# Shaping a minibinder against an Rrf2 family regulator

The starting design is a 94-residue minibinder that rests its β-strands and a loop against an Rrf2 family transcriptional regulator from a Hydrogenedentes bacterium. All structures and outcomes here come from calculation, not measurement.

Target: MNFYSGDQMEYSLYSIWFPNFRRIAEMFSNTTIVAIQCVLLIAKIQKDKPIPHETLSQHIDISASYLSKILTTLVKSGILIAHRGPSGGFTLSTPPELITLLDIVEACEGKILGDYCSDTNDLEKVCNYHRAMLEVRTSLIKTLKKWDVKRLLEKPLPHKDIYDKVNCKMKCLNTERKNYITPTRNFK

Starting binder: SSEIQKVYEKVLEVIKESGVDVNVDELAKVVPESLSEMQDALNEEFEKVSPDKDARVAESGGKVYWVKFRMSPSRTQTNIKVDGDKLDVTVTKN

Backbone model:
Amino acid sequence: MNFYSGDQMEYSLYSIWFPNFRRIAEMFSNTTIVAIQCVLLIAKIQKDKPIPHETLSQHIDISASYLSKILTTLVKSGILIAHRGPSGGFTLSTPPELITLLDIVEACEGKILGDYCSDTNDLEKVCNYHRAMLEVRTSLIKTLKKWDVKRLLEKPLPHKDIYDKVNCKMKCLNTERKNYITPTRNFK
Amino acid sequence: SSEIQKVYEKVLEVIKESGVDVNVDELAKVVPESLSEMQDALNEEFEKVSPDKDARVAESGGKVYWVKFRMSPSRTQTNIKVDGDKLDVTVTKN
Repeated sequence: MNFYSGDQMEYSLYSIWFPNFRRIAEMFSNTTIVAIQCVLLIAKIQKDKPIPHETLSQHIDISASYLSKILTTLVKSGILIAHRGPSGGFTLSTPPELITLLDIVEACEGKILGDYCSDTNDLEKVCNYHRAMLEVRTSLIKTLKKWDVKRLLEKPLPHKDIYDKVNCKMKCLNTERKNYITPTRNFK
Repeated sequence: SSEIQKVYEKVLEVIKESGVDVNVDELAKVVPESLSEMQDALNEEFEKVSPDKDARVAESGGKVYWVKFRMSPSRTQTNIKVDGDKLDVTVTKN
């Protein structure tokens, strides 16, 4: 949908939003979104050294204890490696092209649409609603498998022309503040 | 190349030992010459079993080869690192 002029569309959407009603149904939990942010940030910054917890905290605005829980989940799932000692921190366990959105989502959420037959292939015996949900699940899995960390980092941030106009959940990947700066108009 | 084929042979041995329900005999018929061909061969057979299964391959520094495959249920993931004659296999479950 085209923004009319973003302001009017945003105002209209704001007037129908009910902040106390409930969160907008998000495909993934906040834990999963932060996990994606952590993995992408580590991949973006990581060269030869583990990334300390404090470095992640500087970019991701959540409590230190919540961040620690998420990092622990990612280590237990085998996506990250935790390194001890004064040069310690976190690294990816494999090259970034081996880590997909599916890996991260399942580490945080478990089986996607798990109650709808991930363990059965006998489509002839399930009801059609069950079969329809399997099709939804299959499509979602296929899409999440296509998006690996390396591919996501090919364009980690929105284009500068719309950066201030969009609420991108991955803006924490801006490791240089230049992307926050609105261009100054020069007269002459 | 012969290095890619040696890596592939090691990967097939790991798959066989892991108990993944995939047709290893069909995989053994393929002679991949690139990482892309290896990944495609693995995924052709993995996707026949379940949409949850996939394999991804990568190379680091021209000498280290990485293969990851997921098993159904998606609680288990096998990471294979081949560095010359060294073979490191890590199995992780959520």

The binder's Asp52, Arg56, Lys68 and Arg70 form salt bridges, while its Ala58 and Trp66 lie against the target's Pro95. Every swap below is made in the binder, starting from the best version so far, the working design.

## Mutant 1

Q: What do E9K, P51D, K53S and A58L do together?

A: Predicted affinity rises, and this becomes the working design. Replacing proline, loop residue Asp51 adds a salt bridge to target Arg137 and a hydrogen bond to Thr138. On strand 1, Leu58 extends alanine's packing to target Leu98. Ser53 loses a backbone hydrogen bond to target Lys145, and position 9 makes no lasting contact. No swap can be credited alone.

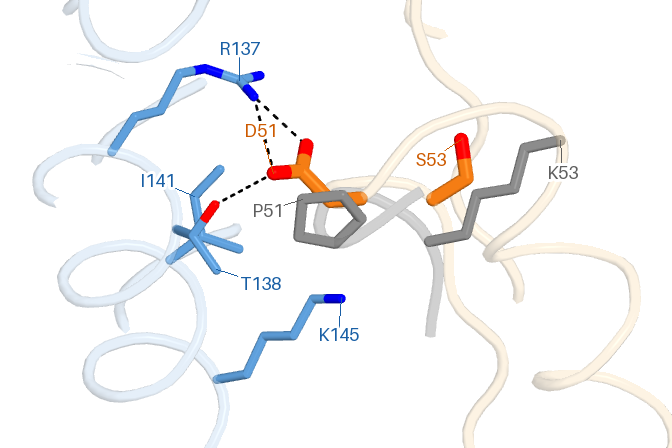
P51D and K53S near target Arg137, Thr138, Ile141 and Lys145, with old side chains gray, new ones orange and target residues blue. Throughout, dashed lines are the polar contacts of just the one model drawn; only those that persist from model to model count as bonds in the text.

## Mutant 2

Q: How do S53Y, R56K, K68G and Q77E fare?

A: They score far below the working design, with no reliable binding mode. Arg56 had bridged to target Asp148 and hydrogen-bonded to the backbone of Glu97 and Lys145, a network lysine probably cannot reproduce. Glycine also removes Lys68's salt bridge to target Asp103.

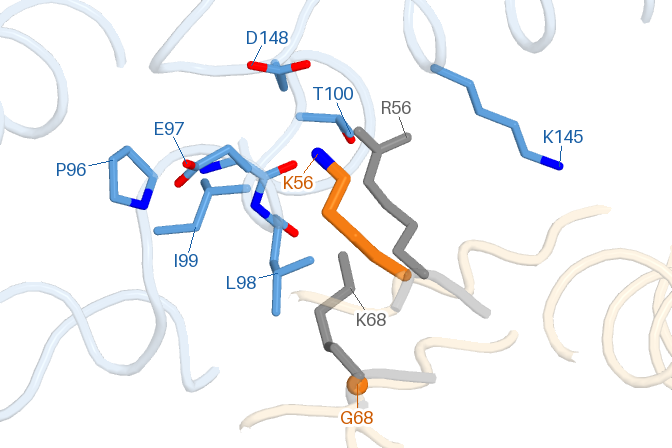
R56K and K68G, overlaid on the earlier pose, near target Glu97, Leu98 and Asp148.

## Mutant 3

Q: What about D52N with V57P?

A: The pair is predicted to be severely damaging, and the model cannot place the binder with confidence. Asparagine lacks the charge that paired Asp52 with target Arg137, while proline may distort strand 1. Either could be responsible.

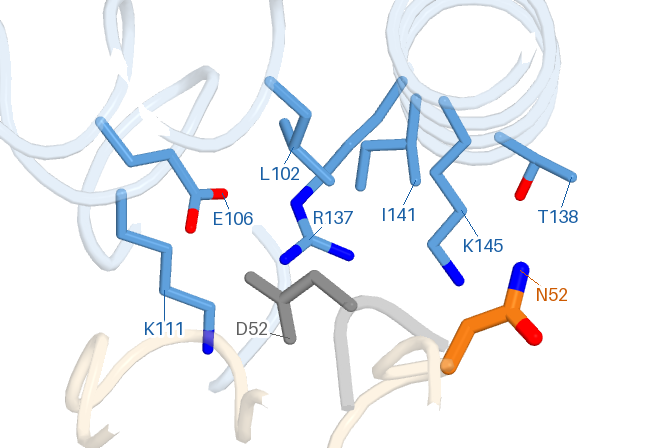
D52N, overlaid on the earlier pose, near target Glu106, Arg137 and Ile141.

## Mutant 4

Q: What happens with two aromatics, S53W and R56Y?

A: Predicted affinity falls sharply. Trp53, like serine, only grazes target Lys145. Tyr56 still touches target Leu98 but loses arginine's hydrogen bonds and salt bridge, and binder Asp51 lets go of target Arg137. Packing alone seems insufficient at position 56.

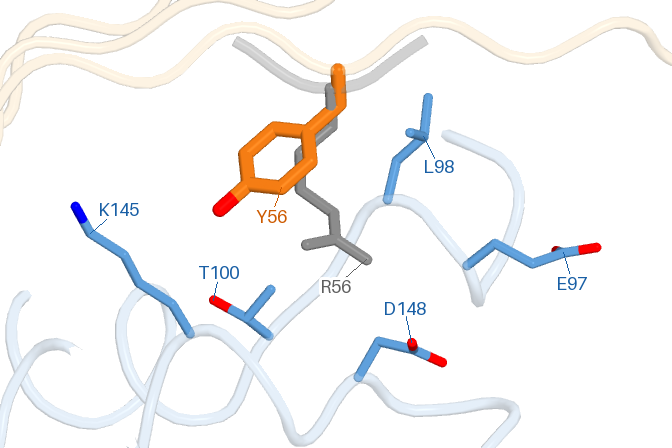
R56Y beside target Glu97, Leu98, Lys145 and Asp148.

## Mutant 5

Q: Where do D51N, L58W, T92A and N94H lead?

A: The calculation strongly disfavors them and finds no dependable pose. Tryptophan may be too bulky for Leu58's place against target Pro95, Glu97 and Leu98. The other swaps remove Asp51's charge and alter residues that touched target Ser77, so the cause is uncertain.

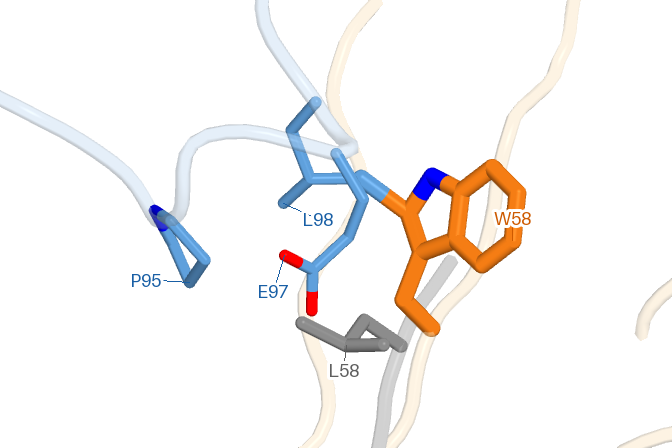
L58W beside target Pro95, Glu97 and Leu98.

## Mutant 6

Q: What follows from D54Y and M71Q?

A: They are predicted to be advantageous and are carried forward. On strand 1, Asp54 only leaned on target Lys145. Tyrosine also packs against target Thr100 and Leu102 and hydrogen-bonds to Thr100 and Asp103, suiting a partly greasy, partly polar patch. Position 71 has no stable contact either way, so Tyr54 is the likelier contributor.

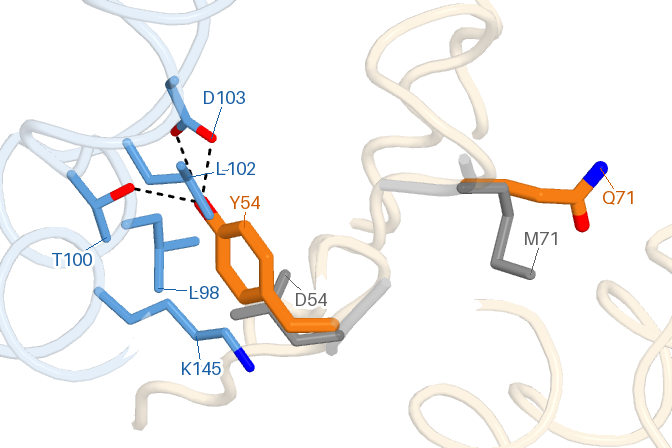
D54Y and M71Q, with target Thr100, Leu102, Asp103 and Lys145.

## Mutant 7

Q: How do E33S and E47A compare?

A: This mutant scores above the working design and replaces it. Loop position 33 makes no lasting contact, and Ala47 in helix 3 gives up a salt bridge to target Lys145 that appeared in mutant 6. Binder Arg70 packs newly against target Glu106, but the contacts do not clearly explain the gain.

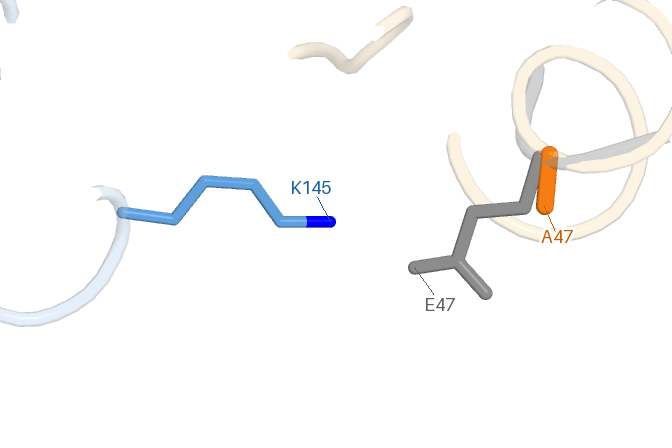
E47A near target Lys145.

## Mutant 8

Q: What if R56Y is paired with K68V?

A: Predicted affinity falls steeply, and no credible pose emerges. The swaps remove the positive charges facing target Asp148 and Asp103, along with side chains able to hydrogen-bond to the target's backbone. Their separate costs are unknown.

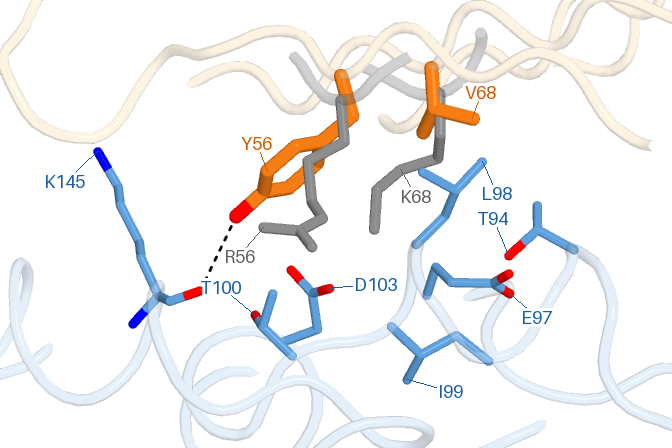
R56Y and K68V near target Glu97, Leu98, Asp103 and Lys145.

## Mutant 9

Q: How does the calculation treat D51E with R70Q?

A: It disfavors them. Glu51 keeps the bridge to target Arg137 and adds contacts with Thr138 and Lys145. On strand 2, however, neutral Gln70 merely brushes target Asp103 and Glu106, where arginine formed salt bridges. That loss probably dominates.

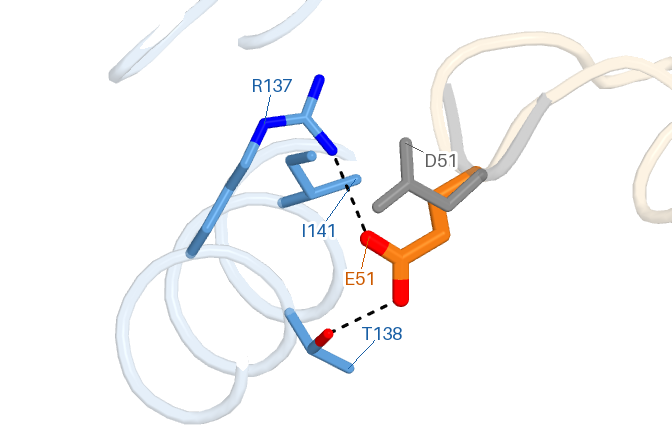
D51E beside target Arg137, Thr138 and Ile141.

## Mutant 10

Q: And R70Q with S72L?

A: These score far below the working design. Gln70 again loses hold of the target's acidic pair, and loop residue Leu72, like serine, hardly reaches target Glu106. Nothing appears to compensate.

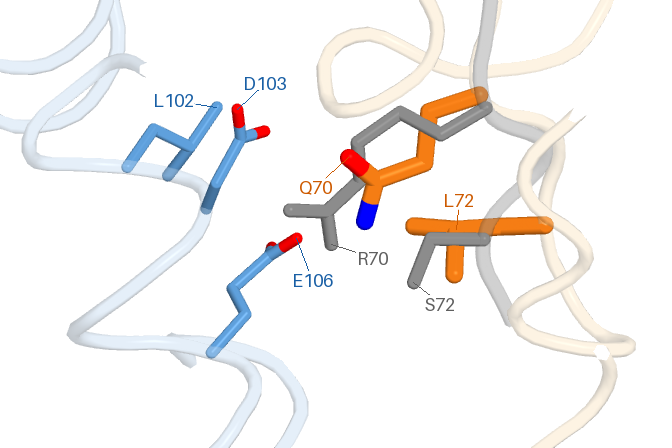
R70Q and S72L near target Leu102, Asp103 and Glu106.

## Mutant 11

Q: What comes of D51N, R70M, S72L and R75A?

A: The set is predicted to be very damaging. Met70 lies against target Asp103 but cannot form salt bridges, and Asn51 trades its bridge to target Arg137 for a backbone hydrogen bond to Lys145. Leu72 makes only glancing contact, and Ala75 loses arginine's faint touch on the target.

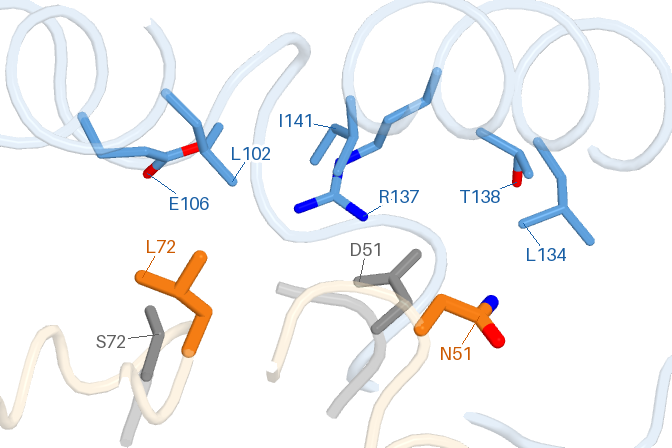
D51N and S72L near target Leu102, Glu106 and Arg137.

## Mutant 12

Q: What is the effect of Y54D, L58A, K68R and Q77Y?

A: Predicted affinity falls. Asp54 keeps only the contact with target Lys145, while Ala58 touches the same residues as leucine with less surface. Arg68 retains the bridge to target Asp103 but loses the hydrogen bond to Leu98's backbone. Binder Tyr77 gains a hydrogen bond to target Glu106 in place of one to Gly78, apparently too little to compensate.

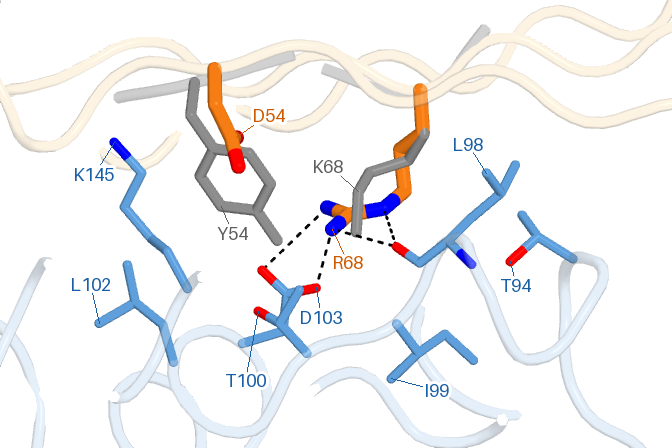
K68R and Y54D near target Leu98, Thr100, Asp103 and Lys145.

## Mutant 13

Q: What do D51I and D52E bring?

A: They are predicted to be tolerated, scoring about level, so the working design stays. Ile51 exchanges a salt bridge for packing against target Thr138 and Ile141, while Glu52 preserves aspartate's bridge to target Arg137. One acid in this loop may be enough.

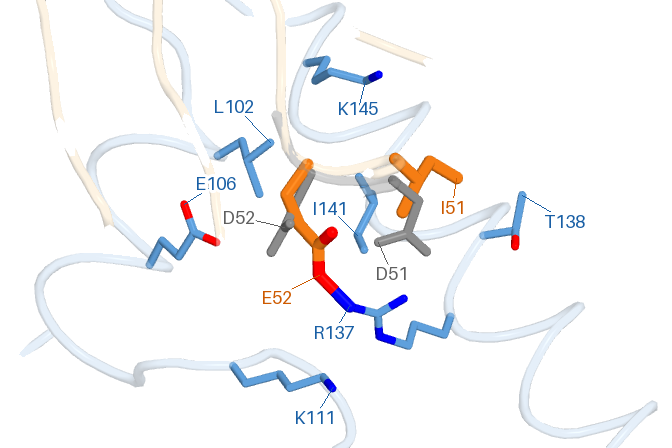
D52E and D51I beside target Arg137, Thr138 and Ile141.

## Mutant 14

Q: How about D52V with L58Y?

A: The pair is heavily disfavored by the calculation, which settles on no trustworthy pose. Valine cannot pair with target Arg137 as Asp52 did, and tyrosine may fit Leu58's site poorly.

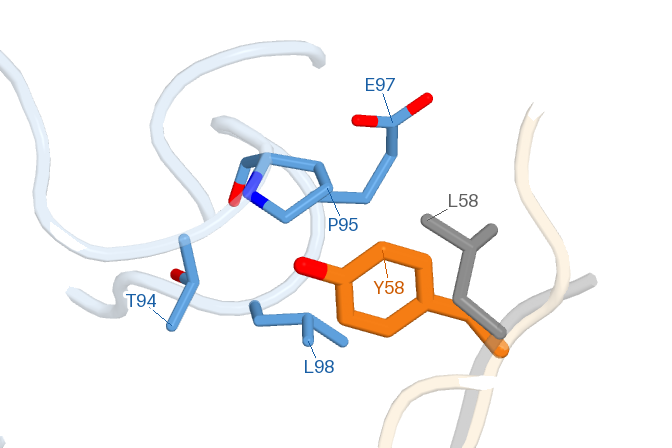
L58Y, overlaid on the earlier pose, near target Pro95, Glu97 and Leu98.

## Mutant 15

Q: What if L58Y accompanies Y54E?

A: Predicted affinity falls a long way. Tyr58 keeps leucine's contacts and adds a hydrogen bond to target Glu97. Glu54, though, loses tyrosine's contacts with target Thr100, Leu102 and Asp103. As in mutant 12, an acid seems ill-suited to this patch.

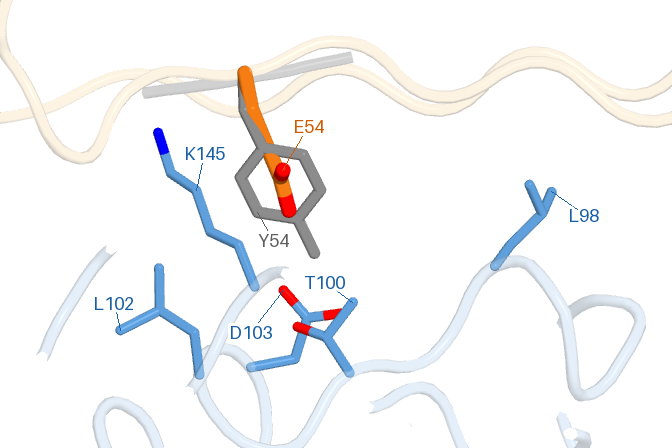
Y54E near target Thr100, Leu102, Asp103 and Lys145.

## Mutant 16

Q: How do R70W and R75K perform?

A: They are predicted to be tolerated, with no clear gain, and are not kept. Trp70 loses arginine's salt bridges but spreads across target Ser77, Asp103, Glu106 and Ala107, hydrogen-bonding to Glu106. Lys75, where arginine barely made contact, bonds to the backbone of target Ala107. These contacts may offset the lost charge.

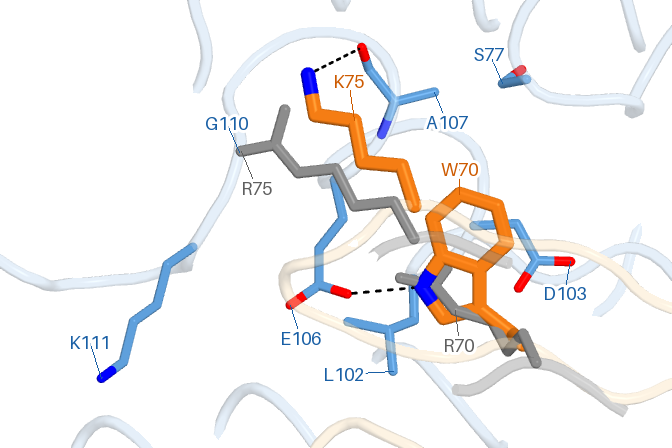
R70W and R75K near target Ser77, Asp103, Glu106 and Ala107.

## What this target wants

Mutant 7 is the best design overall. It scores far above the start, has a confidently predicted interface, and carries E9K, E33S, E47A, P51D, K53S, D54Y, A58L and M71Q.

Final binder: SSEIQKVYKKVLEVIKESGVDVNVDELAKVVPSSLSEMQDALNEEFAKVSDDSYARVLESGGKVYWVKFRQSPSRTQTNIKVDGDKLDVTVTKN

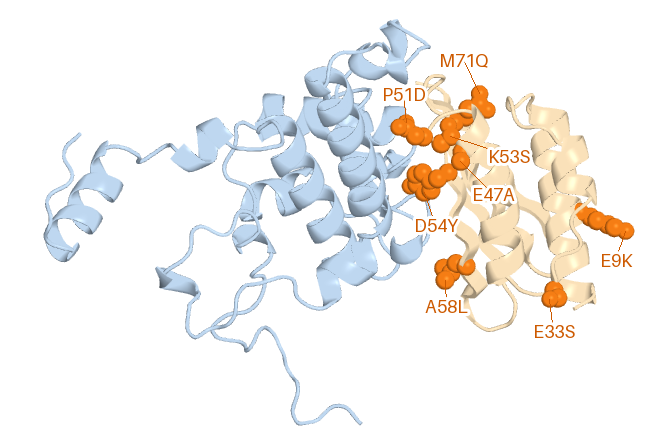
The final complex, with the target pale blue, the binder pale orange and side chains changed from the start as orange spheres.

The predictions favor a binder that answers the target's charges: Arg56 facing target Asp148, Lys68 facing Asp103, and an acid at position 52 facing Arg137. Position 70 suits arginine against target Asp103 and Glu106, although tryptophan holds level alongside Lys75. Position 51 takes aspartate, or isoleucine alongside Glu52.

For packing, they favor Tyr54 over target Thr100 and Leu102, and a medium hydrophobic Leu58 against target Pro95 and Leu98, which the unaltered binder Trp66 also touches.

They disfavor designs that replace Arg56 or Lys68, neutralize position 52, or put an acid at 54, a large aromatic at 58, or glutamine or methionine at 70. Because swaps always come in groups, each of these preferences is an inference.